# Side-chain swaps in an antibody against a Coriobacteriia response regulator

The target is a response regulator transcription factor from Coriobacteriia, possibly just one domain of it: RHGGGDDEAQAHALDQQCARLAQEYALTEREGEVFRLLARGRNVPFIEEELIISRNTIKTHIKHIYQKMDLHSQQELIDLAETY

The starting binder is an antibody Fv: VH: QVQLVESGGGVVQPGRSLRLSCAASGFTDRHNYMHWVRQTTGKGLEWVAIISYYGGHTYYADSVKGRLTISRDNSKNTLYLQMNSLRVEDTALYYCAREENEEDDGLDGIAIWGQGTMVTVSS VL: DIQMTQSPSTLSASVGDRVTITCRASQSVFDFLAWYQQKPGKAPNLLIYKADSLFSGVPSRFSGSGSGTEFTLTISSLQPDDFATYYCQQNFDSSTFGQGTRVEIK

The predicted pose of the binder on its target:
Amino acid sequence: RHGGGDDEAQAHALDQQCARLAQEYALTEREGEVFRLLARGRNVPFIEEELIISRNTIKTHIKHIYQKMDLHSQQELIDLAETY
Amino acid sequence: QVQLVESGGGVVQPGRSLRLSCAASGFTDRHNYMHWVRQTTGKGLEWVAIISYYGGHTYYADSVKGRLTISRDNSKNTLYLQMNSLRVEDTALYYCAREENEEDDGLDGIAIWGQGTMVTVSS
Amino acid sequence: DIQMTQSPSTLSASVGDRVTITCRASQSVFDFLAWYQQKPGKAPNLLIYKADSLFSGVPSRFSGSGSGTEFTLTISSLQPDDFATYYCQQNFDSSTFGQGTRVEIK
Repeated sequence: RHGGGDDEAQAHALDQQCARLAQEYALTEREGEVFRLLARGRNVPFIEEELIISRNTIKTHIKHIYQKMDLHSQQELIDLAETY
Repeated sequence: QVQLVESGGGVVQPGRSLRLSCAASGFTDRHNYMHWVRQTTGKGLEWVAIISYYGGHTYYADSVKGRLTISRDNSKNTLYLQMNSLRVEDTALYYCAREENEEDDGLDGIAIWGQGTMVTVSS
Repeated sequence: DIQMTQSPSTLSASVGDRVTITCRASQSVFDFLAWYQQKPGKAPNLLIYKADSLFSGVPSRFSGSGSGTEFTLTISSLQPDDFATYYCQQNFDSSTFGQGTRVEIK
């Protein structure tokens, strides 16, 4: 989006942090994929298109992610991923 | 400027069928969810159904499952609600509605509404 | 279906008042909550989505808060244009609207 090199480095660091969190909280592989996109601020329509899964399937994954990590909103998820 | 215009409402007897149509204009986004929402006169809103752009994913309120069917024909830019086995409690103003999907906004709400078409089910 | 209960059902207020409307869900809907305004004879207008995000073009005196099972719509300083009926809507599991809150001039 802004500055290609800086964006790539930030994306790589966030991906590493998301992978560590997914392992720490025992997310499934699919939950980890949804989690990473949520941490980047992506919405349900984007995730549906990117992962080719239905709206309801995504919301089921979100439910399980939030339950496993004791989160209540996407902003809490983003805050956790950025501060971890 | 997306516009939604519903039609097909009317007065019908219980047990009969009716098909509502919603003509859409100004659509440029293929990944829009569309809804039917109904409202009893002077009363609250009740969500009825949602459909994905390609029609592969449909979901219904419990009160209408098995009786009402949402569908769309993208070549005609038209949303439909097939209403079978109508009951008196189905009497309502029926809105056609569209979610606005902006990639970065995370919008999960109904931004665009038609004016509604009235369905009255009475003997 | 998840039940959505608004309170109060009717609220009388004066221009300039701070108005709060609450919405309670029968089970957690996380942040999948929207607020709408509706005036007589008109379709609803989206105000707030994702519990606390202001929809484009909506005045900043409107704000939303909450997550899980309890949500609040706040109008910081009521204006003449704000006398209307307000609805919450959960979008987590299918969808369900609250029964509405009518805000009347005092």

The heavy chain begins against target E48, E49, S54, R55 and N56. The light chain meets target V44, K59, I62, K63, Y66 and H72 through Q74, so the site mixes charged, polar and hydrophobic groups.

All structures and binding outcomes here are computer predictions, with designs ranked by how a model scores their interfaces. Residues are numbered sequentially along each chain, not by an antibody convention. Each mutant is built on and compared with the working design, the best so far.

## Heavy-chain I50D, light-chain D31Q

Heavy-chain I50 grazes target R55, while light-chain D31 rests against target S73 and hydrogen-bonds to the Q74 backbone. What happens with aspartate and glutamine, respectively?

Result: The mutant ranks far lower and is dropped. It has no reliable binding pose, so neither swap can be singled out.

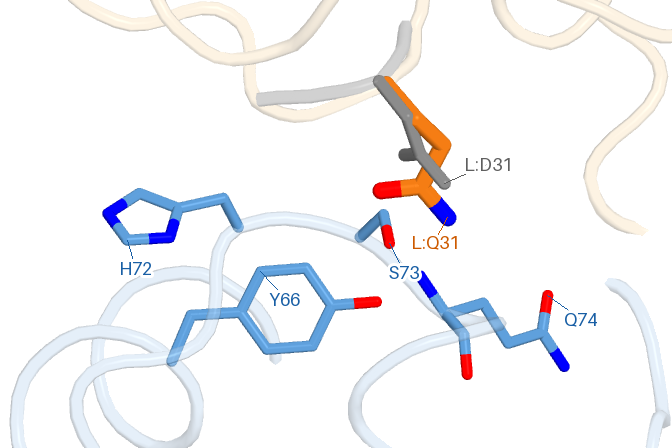
Light-chain D31Q is overlaid on the earlier pose, with the old side chain gray, the new one orange, and target Y66, H72, S73 and Q74 blue. Throughout, dashed lines are the polar contacts of just the one model drawn; the text goes by what most predictions agree on, which may be fewer bonds.

## Heavy-chain G106W, light-chain N91F

Heavy-chain G106 brushes target N43, and light-chain N91 makes a backbone hydrogen bond to target K59. How do two aromatic replacements fare?

Result: Predicted affinity is about unchanged, and the working design stays. In a different pose, W106 lies against target N43, V44 and P45, while F91 keeps the backbone bond. Extra contact need not mean a better interface.

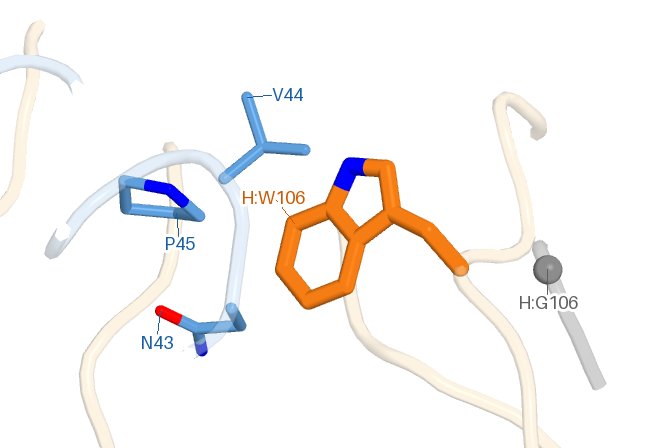
Heavy-chain G106W appears with target N43, V44 and P45, the old binder overlaid on the new pose.

## Heavy-chain Y33F, light-chain N91R

Heavy-chain Y33 lies against target E48 and R55, hydrogen-bonding to E48. Light-chain N91 has its backbone bond to target K59. What if the first loses its hydroxyl and the second becomes arginine?

Result: The pair is predicted to diminish binding sharply and is discarded. No dependable pose emerges. Losing the E48 bond or placing positive charge near K59 could be responsible.

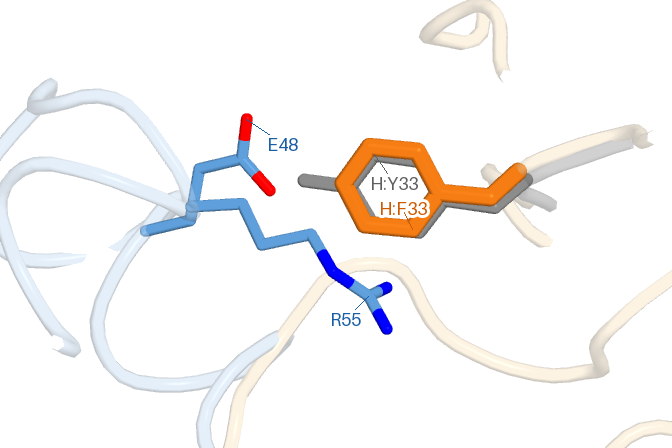
Heavy-chain Y33F is overlaid on the earlier pose beside target E48 and R55.

## Heavy-chain Y33H and Y59S

Heavy-chain Y33 contacts target E48 and R55, and heavy-chain Y59 leans on target N56. What do histidine and serine do in their places?

Result: The mutant ranks about level and is not adopted. H33 keeps the E48 hydrogen bond and R55 packing, while S59 has no lasting contact, suggesting that the ring at 59 is dispensable.

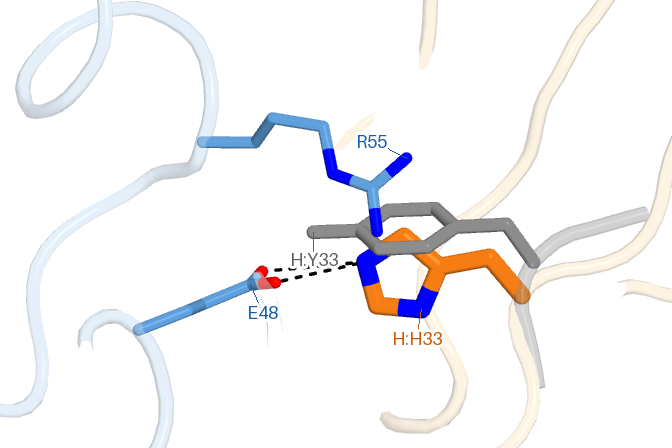
Heavy-chain Y33H is shown with target E48 and R55.

## Heavy-chain D108T

Heavy-chain D108, in CDR-H3, makes no persistent contact with the target. How does a swap to neutral threonine fare?

Result: It underperforms in silico, so aspartate stays. T108 makes no persistent contact either, leaving the loss unexplained by contacts. Longer-range attraction between an acid and target R55 and K59 is one possibility.

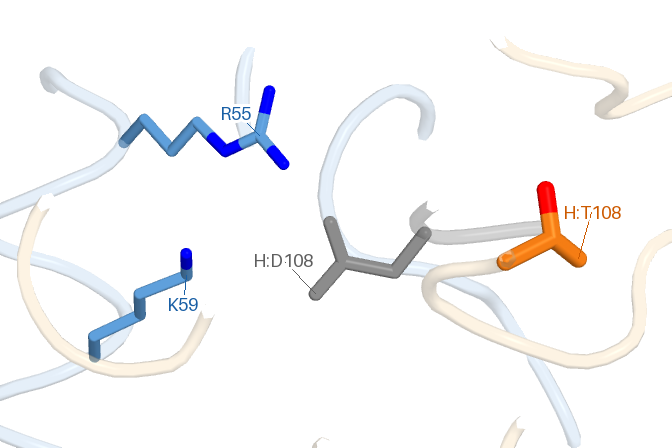
Heavy-chain D108T is shown with target R55 and K59.

## Heavy-chain I50M, light-chain F32Q

Heavy-chain I50 only skims target R55, whereas light-chain F32 nestles against target V44, K59 and I62. What follows from methionine and glutamine?

Result: The mutant is comparable by the score and is not kept. The pose shifts: M50 meets R55, and Q32 touches and hydrogen-bonds to K59. Heavy-chain H31 trades target E49 for N43 and F46. The new contacts may offset those lost.

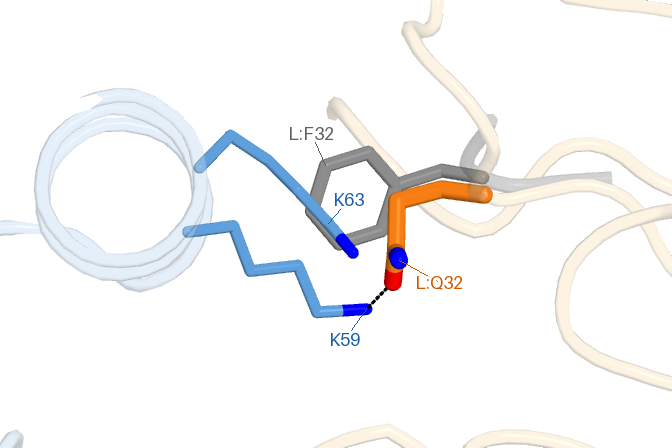
Light-chain F32Q appears with target K59 and K63, the old binder overlaid on the new pose.

## Heavy-chain E102N, light-chain F92W

Heavy-chain E102 has no regular target partner, and light-chain F92 sits against target K59. What comes of removing the charge and enlarging the ring?

Result: Predicted affinity decreases steeply, and both swaps are dropped. The model cannot place the antibody reliably. Tryptophan may crowd K59, or the lost charge may matter.

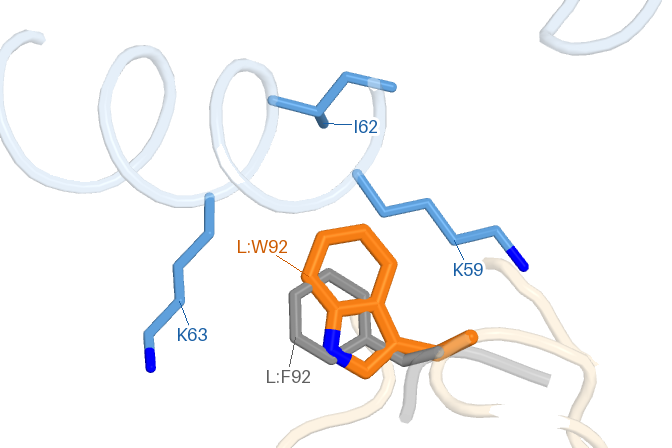
Light-chain F92W is shown with target K59, I62 and K63.

## Light-chain F30L

Light-chain F30, in CDR-L1, lies across target K63, Y66 and H72. How does leucine, hydrophobic but not aromatic, compare?

Result: The mutant is inferior by the score and is set aside. In a shifted pose, L30 contacts target I62 and K63 but loses Y66 and H72. A flat ring probably suits those aromatic partners better.

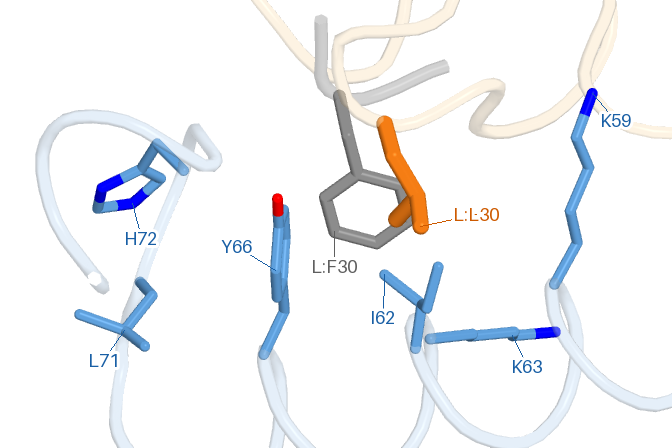
Light-chain F30L is shown with target residues including I62, K63, Y66 and H72.

## Heavy-chain Y33D

Heavy-chain Y33, in CDR-H1, touches both acidic E48 and basic R55 on the target. What does a small acid do near these opposite charges?

Result: The swap is predicted to boost binding and enters the working design. D33 forms a salt bridge with R55, though it sits near the like charge of E48. Heavy-chain Y59 gains contact with R55, and heavy-chain H31 loses its hydrogen bond to target E49. Giving R55 a short polar partner apparently outweighs the costs.

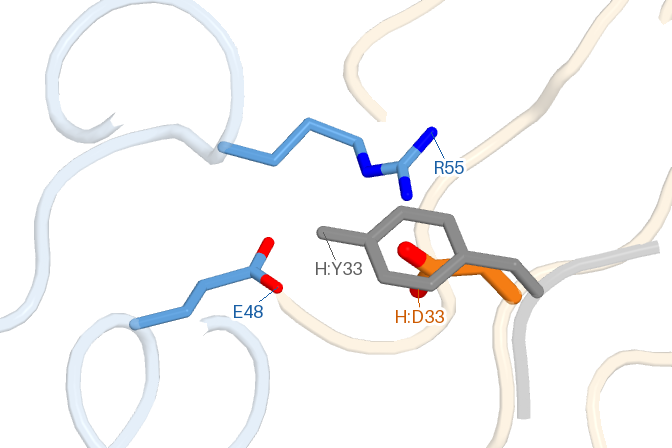
Heavy-chain Y33D is shown with target E48 and R55.

## Heavy-chain D108E, light-chain F30Y

Heavy-chain D108 now grazes target V44 and P45, while light-chain F30 covers target K63, Y66 and H72. What is the effect of a longer acid and an added hydroxyl?

Result: The mutant outperforms the working design in silico and replaces it. E108 settles against V44 and P45, and Y30 keeps the same partners. Glutamate's reach is a plausible cause, but neither swap is tested alone.

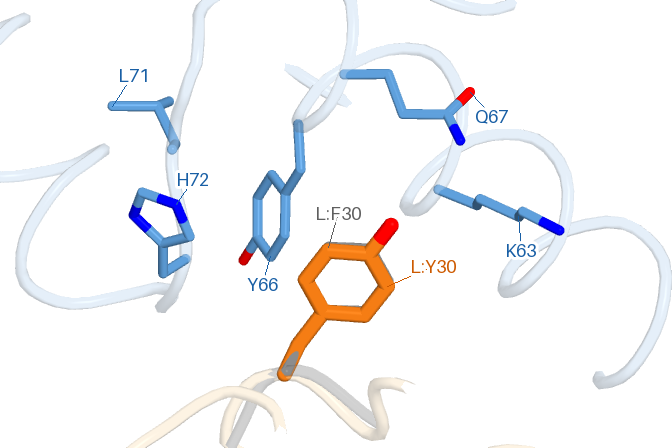
Light-chain F30Y is shown with target K63, Y66, Q67, L71 and H72.

## Heavy-chain Y54N and L107I

Heavy-chain Y54 now rests on target E48 and E49, and heavy-chain L107 brushes target N43. How do asparagine and isoleucine fare?

Result: Predicted affinity increases, and both swaps carry forward. Neither new residue holds a target contact, but heavy-chain Y53 takes over E48 and E49, and heavy-chain E108 reaches N43. The benefit may come indirectly, through loop rearrangement.

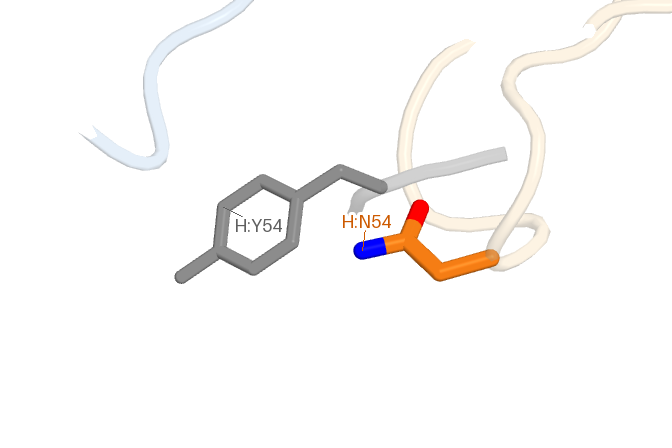
Heavy-chain Y54N appears with the old binder overlaid on the new pose and no target residue close enough to draw.

## Heavy-chain Y53H and G106D

Heavy-chain Y53 lies against target E48 and E49, and heavy-chain G106 has a backbone hydrogen bond to target N43. What happens with histidine and aspartate?

Result: This mutant ranks lower and is dropped. D106 preserves the backbone bond, but H53 loses hold of both glutamates. That lost packing is a likely cause, although the added charge could contribute.

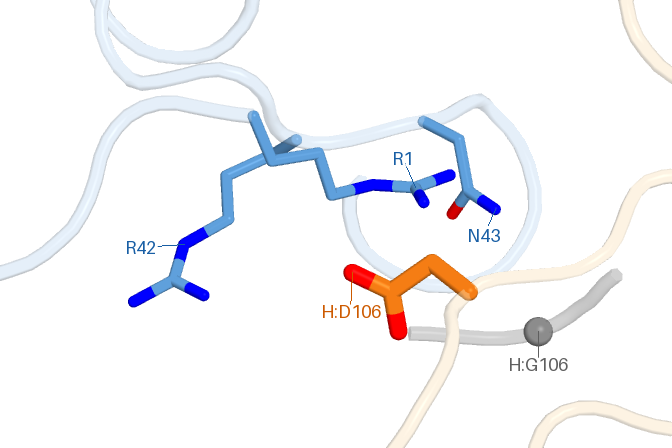
Heavy-chain G106D appears with target R1, R42 and N43, the old binder overlaid on the new pose.

## Heavy-chain D33T and G106S

Heavy-chain D33 forms a salt bridge with target R55 close to target E48, and heavy-chain G106 has its backbone bond to target N43. What do two small hydroxyl side chains bring?

Result: The mutant is superior by the score and becomes the working design. T33 touches and hydrogen-bonds to R55, while S106 keeps the backbone bond and adds target P45. Heavy-chain E108 gains salt bridges with target R55 and K59. Threonine may relieve repulsion from E48 while still engaging R55, but the swaps' effects cannot be separated.

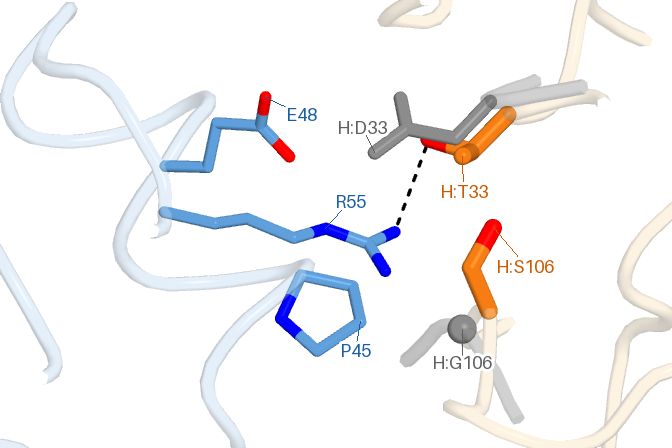
Heavy-chain D33T and G106S are shown with target P45, E48 and R55.

## Heavy-chain R30K, light-chain F32I

Heavy-chain R30 now forms a salt bridge with target E49, and light-chain F32 contacts target V44, K59 and I62. How do swaps that preserve charge and hydrophobicity fare?

Result: The mutant underperforms severely in silico and is discarded, with no trustworthy pose. Branched isoleucine may fit poorly where a ring, or flexible glutamine, lies along K59, though the lysine swap may share the blame.

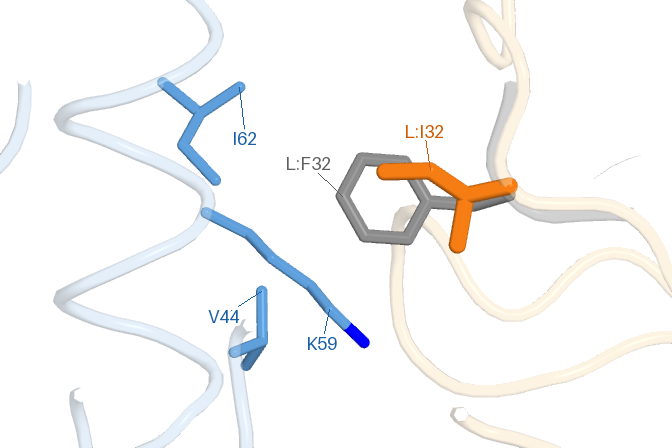
Light-chain F32I is overlaid on the earlier pose beside target V44, K59 and I62.

## Heavy-chain D105I

Heavy-chain D105 forms a salt bridge with target R42. What happens when hydrophobic isoleucine replaces it?

Result: Predicted binding holds roughly steady, and D105 stays. I105 loses the bridge and merely grazes target N43. The bridge seems to add little, perhaps because water competes for both charges.

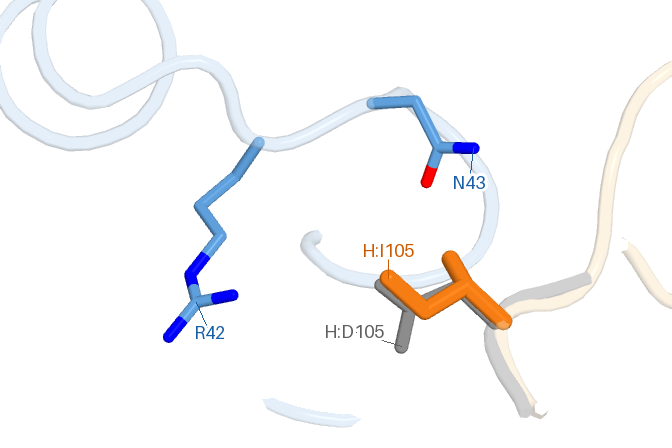
Heavy-chain D105I is shown with target R42 and N43.

## Heavy-chain R30Y and Y59R

Heavy-chain R30 pairs with target E49, while heavy-chain Y59 now only skims target N56. What if they exchange residue types?

Result: The ranking hardly moves, and the working design stands. Y30 has no lasting contact, but R59 lies against N56 and hydrogen-bonds to it. Loss and gain may cancel, or both may be small.

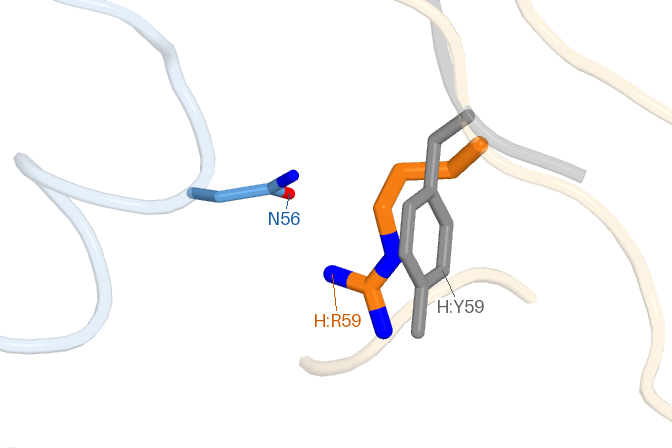
Heavy-chain Y59R is shown with target N56.

## Heavy-chain E108D, light-chain Y30F

Heavy-chain E108 rests on target V44 and P45 and bridges to R55 and K59. Light-chain Y30 covers target K63, Y66 and H72. What does restoring both starting residues do?

Result: Predicted affinity decreases greatly, and neither swap is kept. F30 retains its partners, but D108 loses its packing and salt bridges, only brushing target N43. Heavy-chain T33 also loses its packing against R55. The contacts suggest that aspartate is too short, though a role for the hydroxyl is not excluded.

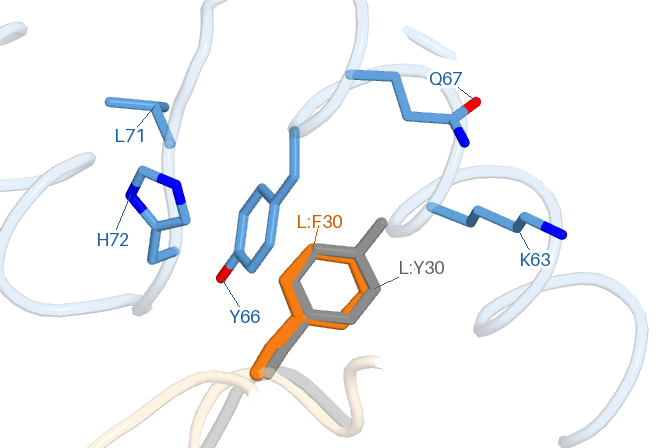
Light-chain Y30F is shown with target K63, Y66, Q67, L71 and H72.

## The final design and what the target favors

The best design ranks far higher than the start. It carries heavy-chain Y33T (by way of aspartate), Y54N, G106S, L107I and D108E, plus light-chain F30Y.

Final sequence: VH: QVQLVESGGGVVQPGRSLRLSCAASGFTDRHNTMHWVRQTTGKGLEWVAIISYNGGHTYYADSVKGRLTISRDNSKNTLYLQMNSLRVEDTALYYCAREENEEDDSIEGIAIWGQGTMVTVSS VL: DIQMTQSPSTLSASVGDRVTITCRASQSVYDFLAWYQQKPGKAPNLLIYKADSLFSGVPSRFSGSGSGTEFTLTISSLQPDDFATYYCQQNFDSSTFGQGTRVEIK

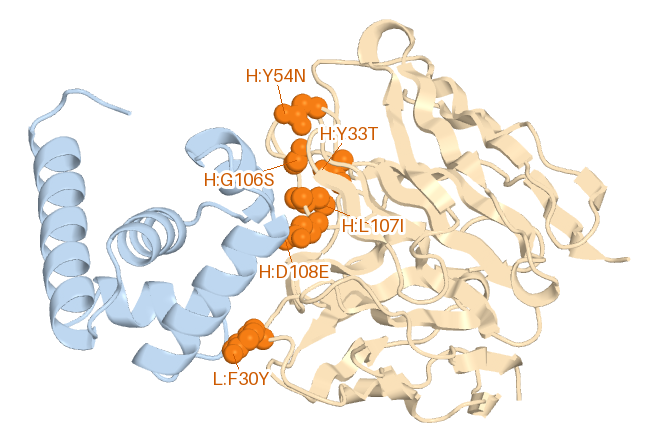
The whole final complex shows the target in pale blue and the binder in pale orange, with side chains that differ from the start as orange spheres.

The predictions favor polar partners for target R55 and K59. Heavy-chain E108 reaches both while lying against target V44 and P45, and heavy-chain E99 and a short polar residue at heavy-chain 33 also engage R55. Alongside these, the favored design places heavy-chain Y53 against target E48 and E49, and heavy-chain S106 against target N43 and P45.

On the light chain, the predictions favor an aromatic ring at 30 for target K63, Y66 and H72. They also support keeping light-chain F32 and F92 around target K59, and light-chain D31 beside target S73 and Q74, although that evidence comes from paired swaps. Heavy-chain 59 and 105 appear more tolerant.

The clearest things to avoid are threonine at heavy-chain 108 and leucine at light-chain 30, each predicted to weaken binding alone. Paired swaps also cast suspicion on heavy-chain E108D, I50D, Y33F and Y53H, and on light-chain F32I, N91R and F92W. Several of these look conservative, which suggests that reach and shape matter here as much as chemical class.